Q: The target is a WGR domain-containing protein from Chloroflexota.

Target sequence: MRTLYTGHVTIGRRTVHSFTYAETLYEAEEQLADILQRYIRDRYRLAASLVLPRISVVSRPHGWSLPGGPFLPGTSRQYAQRYASQPHPDALPEGLVYESEAANTP

Starting nanobody, numbered sequentially: QWQLVESGGGLVQAGGSLRLSCTASGFTVSDYYMGWYRQTAGNEREWVAFIFVGGYTFYADSVKGRFTISRDNAKNTVYLQMNSLKPEDTAVYYCAARPAGEPGPSWGQGTPVTVSS

Co-folded model of the target and the binder:
């Protein structure tokens, strides 16, 4: 059963987020580390060696609300039921990268 | 109190192998991001390998295919298997533990590795 995993990393005053539905934490770590380090390399020009050790990946089997974004259900089946039948701007593609302000702003 | 103890360093000829060990006390290695760094005189520490909480591993380009990070949760120990060693691998090797999203809270004392040509 594929469940929700969220990944994030904070760079300065910004937190970069992504998510995936995966069968294991290992699979989620592989996918989210790749997504986040590539995004941060391209956007912030930071080397993987500065990014990878700072990434957090968290299991969210009951769902999670992205900061300032939509609710993500805990399973891939529930995600498909909620969003795939709705041509709605709130639906996020799996693996989308999202930025928010860090919890402690300057 | 957190402690990390590295061992297994020494002198080895180029092309040889070593296995470094890092035994933790005060915390469980499988709950933390664990990694190896190395440092040569006059330079900053450079990361070598990481193992994530779920077991996914990642390596610096300079060691890919030659080094393998692993852990033994029963012994609360992280290993770095170093094969096909080169003189450029000569450094003091440090084990580190980090909570997710934070700077690492501690380093071991380091274990020196010398690779002779």
């Amino acid at each position: 059963m594929r469940t929700l995993y969220t990944g994030h990393v904070t760079i300065g005053r910004r937190t970069v987020h992504s998510f995936t539905y995966a069968e294991t934490l290992y699979e989620a770590e592989e996918q989210l580390a790749d997504i986040l380090q590539r995004y941060i390399r391209d956007r912030y020009r930071l080397a993987a060696s500065l990014v990878l050790p700072r990434i957090s990946v968290v299991s969210r089997p009951h769902g999670w609300s992205l900061p300032g974004g939509p609710f993500l259900p805990g399973t891939s089946r529930q995600y498909a039921q909620r969003y795939a039948s709705q041509p709605h701007p709130d639906a996020l593609p799996e693996g989308l990268v999202y930025e928010s302000e860090a919890a402690n702003t300057p | 109190q957190w402690q990390l103890v590295e061992s297994g360093g020494g002198l080895v000829q180029a092309g040889g192998s070593l296995r470094l060990s890092c035994t933790a006390s005060g915390f469980t290695v499988s709950d933390y991001y664990m990694g190896w760094y190395r440092q040569t005189a006059g330079n900053e520490r450079e990361w070598v390998a990481f193992i994530f909480v779920g077991g996914y591993t990642f390596y610096a380009d300079s060691v890919k295919g030659r080094f393998t990070i692993s852990r033994d949760n029963a012994k609360n120990t992280v290993y770095l298997q170093m094969n096909s060693l080169k003189p450029e691998d000569t450094a003091v090797y440090y084990c580190a533990a980090r909570p997710a999203g934070e700077p690492g809270p501690s380093w071991g004392q380091g274990t020196p590795v010398t690779v002779s040509s």

A: All structures and outcomes here are computed predictions rather than measurements, so real binding may differ.

Q: How does G54P look for binding?

A: Poor; predicted binding deteriorates. Gly54, in the binder's CDR2, hydrogen-bonds through its backbone to the target's Glu29, and with proline there is no reliable bound pose. Proline lacks an amide hydrogen and restricts the backbone, either of which could disrupt that bond.

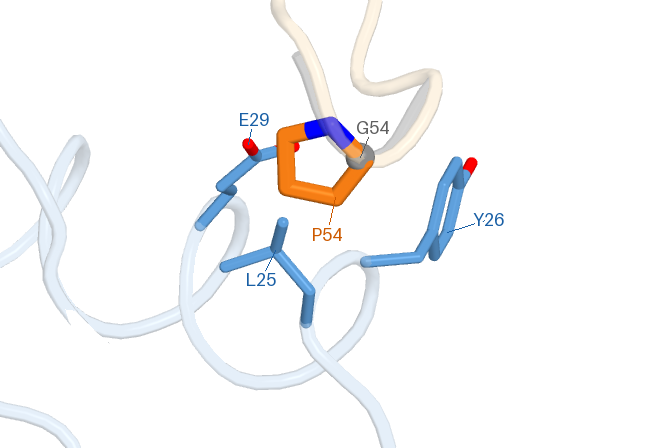
G54P laid onto the earlier pose near Leu25, Tyr26 and Glu29, with the old residue gray, the new one orange and target residues blue. The close-ups each come from a single predicted structure, whose polar contacts are dashed; the text counts only contacts that most of the models share.

Q: How does Y33V alter the way the binder recognises the target?

A: Predicted recognition is about the same, so the starting design remains the reference. Tyr33 in CDR1 rests against the target's Ile55 and hydrogen-bonds to the backbone of Ile55 and Val57. Valine makes no lasting contact, which suggests those interactions are dispensable.

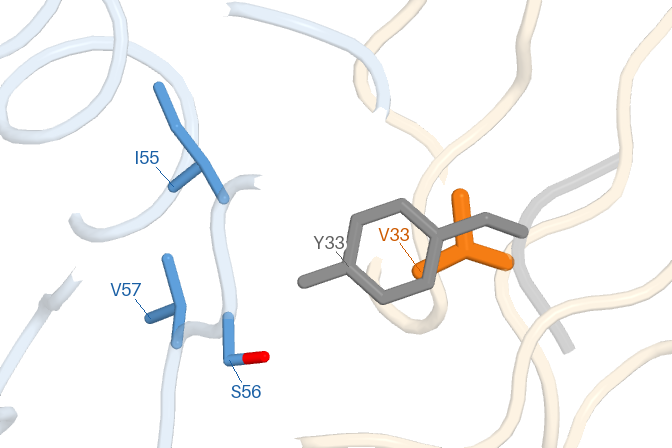
Y33V beside the target's Ile55, Ser56 and Val57.

Q: Is it true, as my colleague thinks, that the F52N variant binds more poorly than the reference?

A: Yes, according to the prediction. Phe52 in CDR2 lies against Glu29 and Ala33 on a target helix, whereas the asparagine variant cannot be placed with confidence. A short polar side chain probably cannot cover that surface as the ring does.

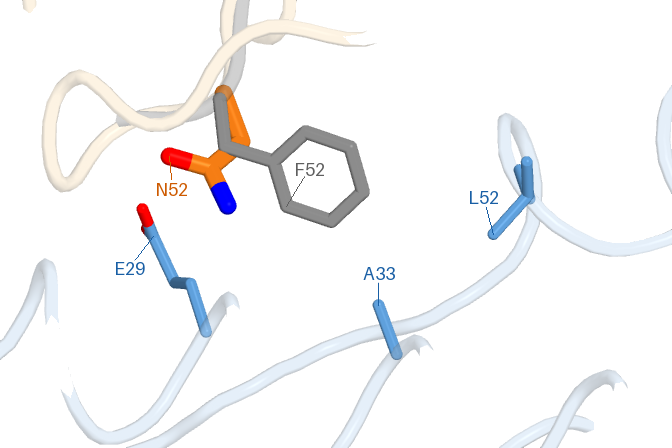
F52N laid onto the earlier pose, with the target's Glu29, Ala33 and Leu52.

Q: Does Y56G push affinity up or down?

A: Down, as modelled. Tyr56 in CDR2 spreads across the target's Tyr26, Glu29 and Glu30, and its backbone bonds to Glu29. The glycine variant has no convincing pose, plausibly because it removes the ring's packing and loosens the loop.

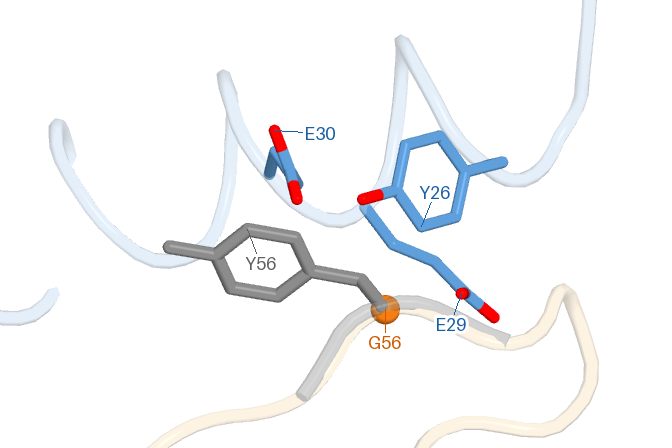
Y56G beside the target's Tyr26, Glu29 and Glu30.

Q: Quick check on R98W: gain, loss, or wash?

A: A predicted loss. Arg98 in CDR3 leans on the target's Pro53, and with tryptophan the binder's placement becomes uncertain. A broad, rigid ring may not fit where a flexible, charged chain does.

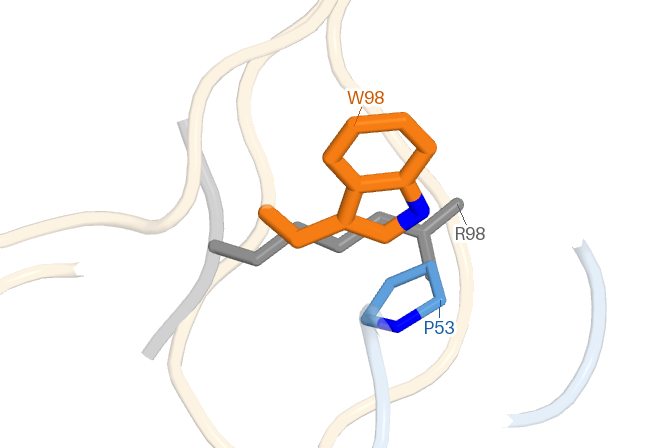
R98W beside the target's Pro53.

Q: If we introduce Y33I, should we expect the binder to improve?

A: No, expect a decline. The binder's Tyr33 bonds to the backbone of the target's Ile55 and Val57, while isoleucine yields no dependable pose. The contacts do not explain why it fares worse than the similar valine.

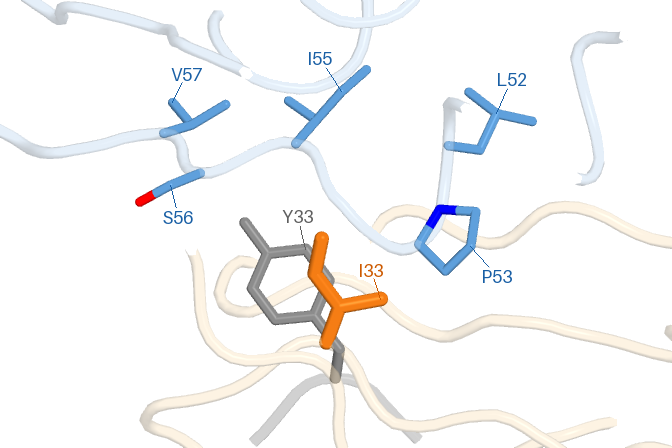
Y33I with the target's Leu52, Pro53, Ile55, Ser56 and Val57.

Q: How does F52V look for binding?

A: Poor; computed binding weakens. Without the ring against the target's Glu29 and Ala33, no clear pose emerges. Valine is nonpolar but short, so this position seems to need reach as well as hydrophobicity.

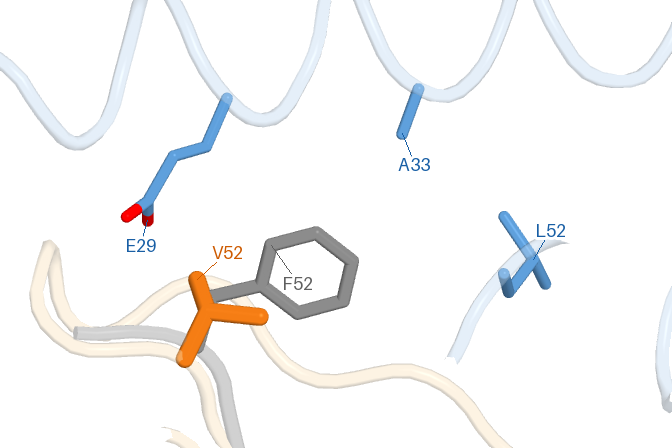
F52V laid onto the earlier pose, with the target's Glu29, Ala33 and Leu52.

Q: What does G101E do to recognition?

A: Predicted recognition improves, and this variant becomes the reference. Gly101 in CDR3 only grazes the target's Arg54, and glutamate only brushes its Val58. However, the binder's neighbouring Ala100 gains a backbone hydrogen bond to Ser56 on a target strand. The benefit may therefore come from how the loop sits, since no salt bridge appears.

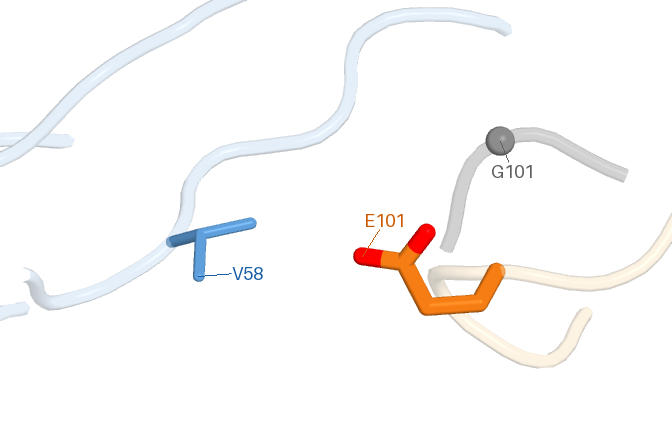
G101E near the target's Val58, with the old binder laid onto the new pose.

Q: My colleague thinks Y33N binds more poorly than this reference. Is that so?

A: No, predicted binding is comparable, and the mutation is not kept. The binder's Tyr33 now sits against the target's Ser56 and bonds to the backbone of Val57. Asparagine bonds to the backbone of the target's Ile55 instead, apparently an even exchange.

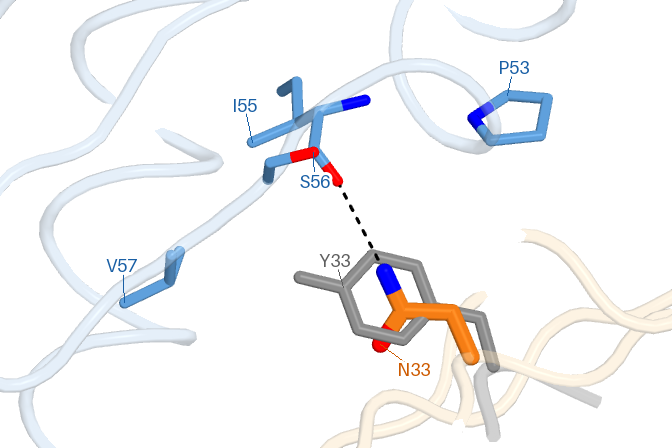
Y33N with the target's Pro53, Ile55, Ser56 and Val57.

Q: Which way does F52R move affinity?

A: Sharply down, in the prediction. The binder's Phe52 now contacts the target's Glu29 and Ile55, and arginine leaves no credible pose. A positive charge might seem suited to Glu29, but the ring probably uses that residue's nonpolar stem, where a partly buried charge would be costly.

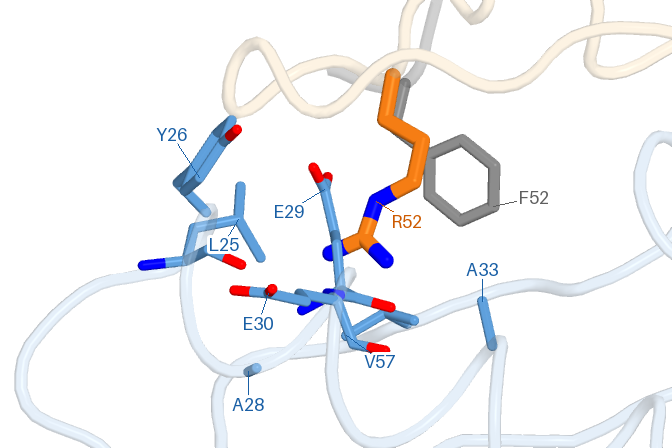
F52R laid onto the earlier pose, with target residues including Glu29, Glu30, Ala33 and Val57.

Q: Is R98M a gain, a loss, or a wash?

A: A large predicted loss. In this reference, the binder's Arg98 hydrogen-bonds to the backbone of the target's Pro53 and lies along Arg54. The methionine variant finds no settled position. Methionine is long and flexible too, but its side chain donates no hydrogen bonds, suggesting that arginine's polar tip matters.

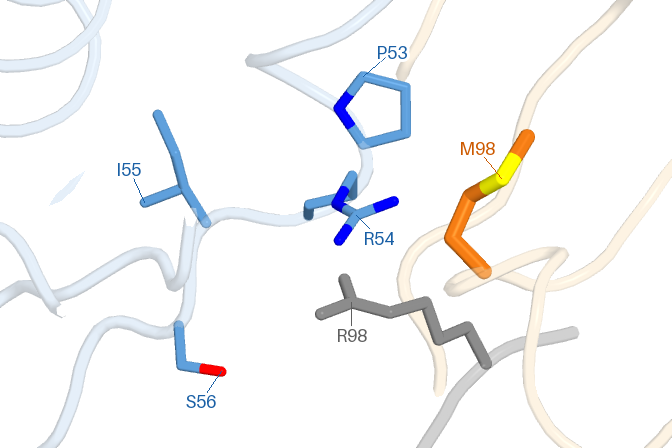
R98M beside the target's Pro53, Arg54, Ile55 and Ser56.

Q: Should we expect an improvement from G54K?

A: No, expect a steep decline. The binder's Gly54 offers a backbone bond to the target's Glu29, and with lysine the complex is poorly defined. Unlike proline, lysine keeps its amide hydrogen, so the two results together point to tight space or a backbone shape that favors glycine.

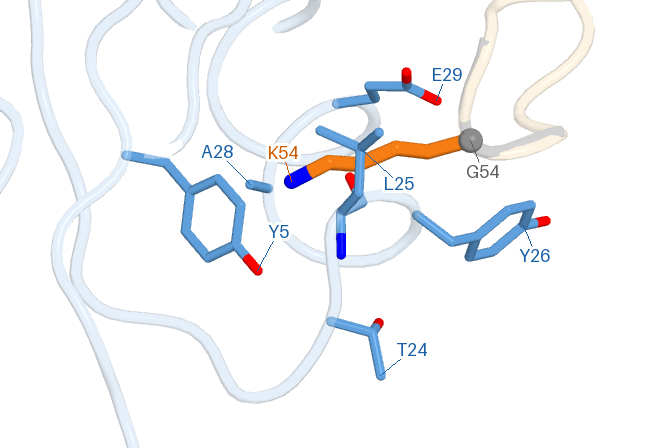
G54K laid onto the earlier pose, with target residues including Leu25, Tyr26 and Glu29.

Q: How does A100P look for binding?

A: Promising: predicted binding improves, and the mutation joins G101E in the reference. Alanine and proline at this CDR3 position make the same backbone hydrogen bond to the target's Ser56, so the contacts do not account for the gain. Proline may hold the loop in its binding shape.

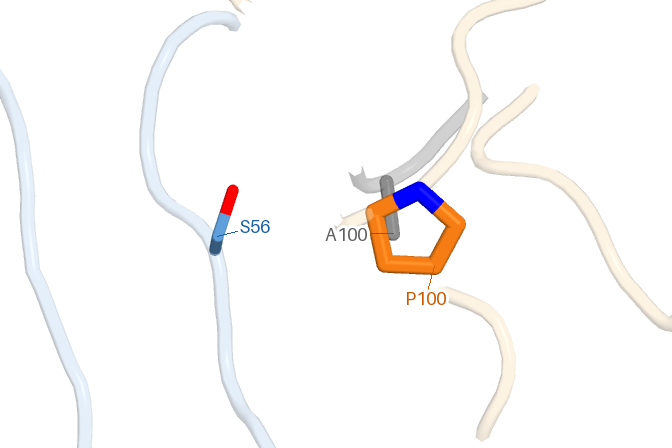
A100P beside the target's Ser56.

Q: How does F58V alter recognition of the target?

A: Modelled recognition improves greatly, and the mutation is carried forward. Phe58 in CDR2 touches the target's Ala33 and Leu52, while valine keeps only Leu52. The smaller nonpolar side chain may let the surrounding surfaces fit better, although the contacts alone do not show why.

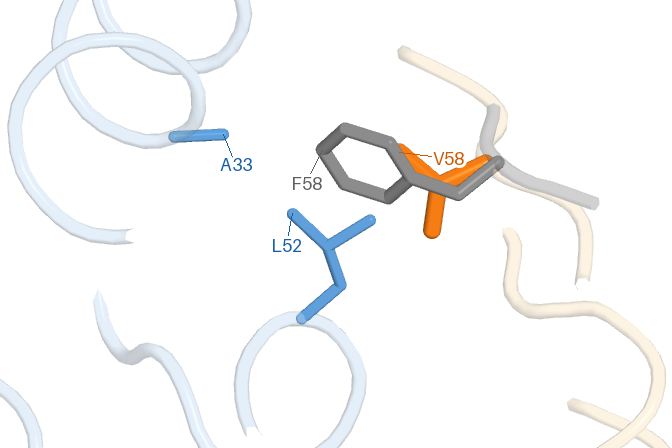
F58V beside the target's Ala33 and Leu52.

Q: Does F52M bind more poorly than the reference, as my colleague suspects?

A: No, computed binding is comparable, and phenylalanine stays. The binder's Phe52 meets the target's Glu29 and Ile55, and methionine retains the Glu29 contact. A long nonpolar chain seems able to replace the ring, though the other substitutions here belong to earlier references.

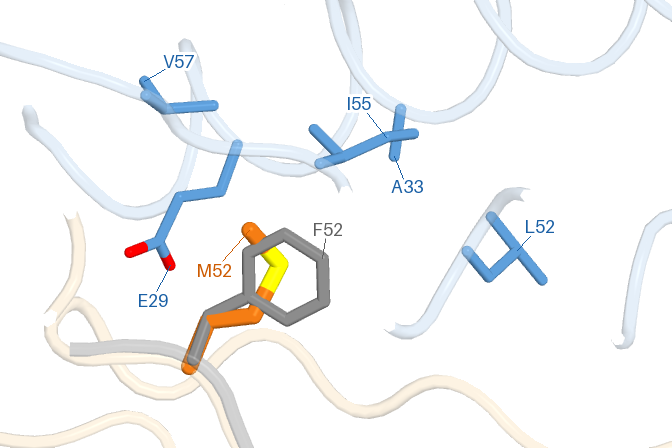
F52M with the target's Glu29, Ala33, Leu52, Ile55 and Val57.

Q: Does Y56W send affinity up or down?

A: Predicted affinity goes down, so the binder keeps Tyr56. Both rings cover the target's Tyr26, Glu29, Glu30 and Ala33, but tryptophan loses the backbone hydrogen bond to Glu29. Its extra bulk may nudge the loop out of bonding position.

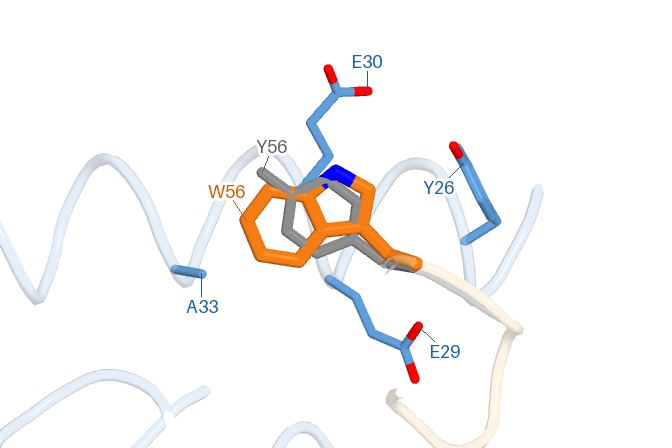
Y56W beside the target's Tyr26, Glu29, Glu30 and Ala33.

Q: Which design comes out best overall?

A: The one carrying F58V, A100P and G101E. It is predicted to bind far better than the starting design, and its interface is modelled with confidence.

Final sequence: QWQLVESGGGLVQAGGSLRLSCTASGFTVSDYYMGWYRQTAGNEREWVAFIFVGGYTVYADSVKGRFTISRDNAKNTVYLQMNSLKPEDTAVYYCAARPPEEPGPSWGQGTPVTVSS

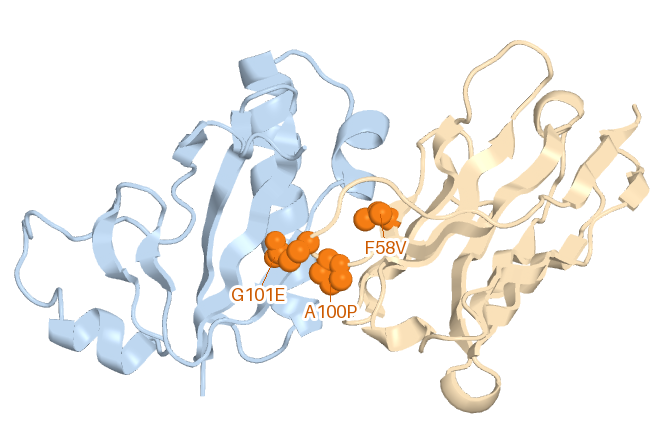
The final complex, with the target pale blue, the binder pale orange and the side chains changed by F58V, A100P and G101E as orange spheres.

Q: What does this target want from a binder?

A: The predictions favor a CDR2 that holds the target's Glu29 through the backbones of Val53, Gly54 and Tyr56. That means glycine at binder position 54, tyrosine at 56 and a sizeable nonpolar residue, phenylalanine or methionine, at 52. At binder position 58, valine suits the target's Leu52 better than phenylalanine does. The binder's Trp47 and Phe50 cover the patch around the target's Pro53, but no trial tests them.

In CDR3, they favor Arg98, which in the final design hydrogen-bonds to the target's Ser56 and to the backbone of Pro53 and Ile55. Pro100 and Glu101 in the binder may help position that loop. Binder position 33 is less demanding, tolerating valine or asparagine, though not isoleucine.

The binder changes they disfavor are asparagine, valine or arginine at 52, proline or lysine at 54, glycine or tryptophan at 56, and methionine or tryptophan at 98. Around the target's Glu29, backbone hydrogen bonds and close packing are predicted to serve much better than either positive charge tried.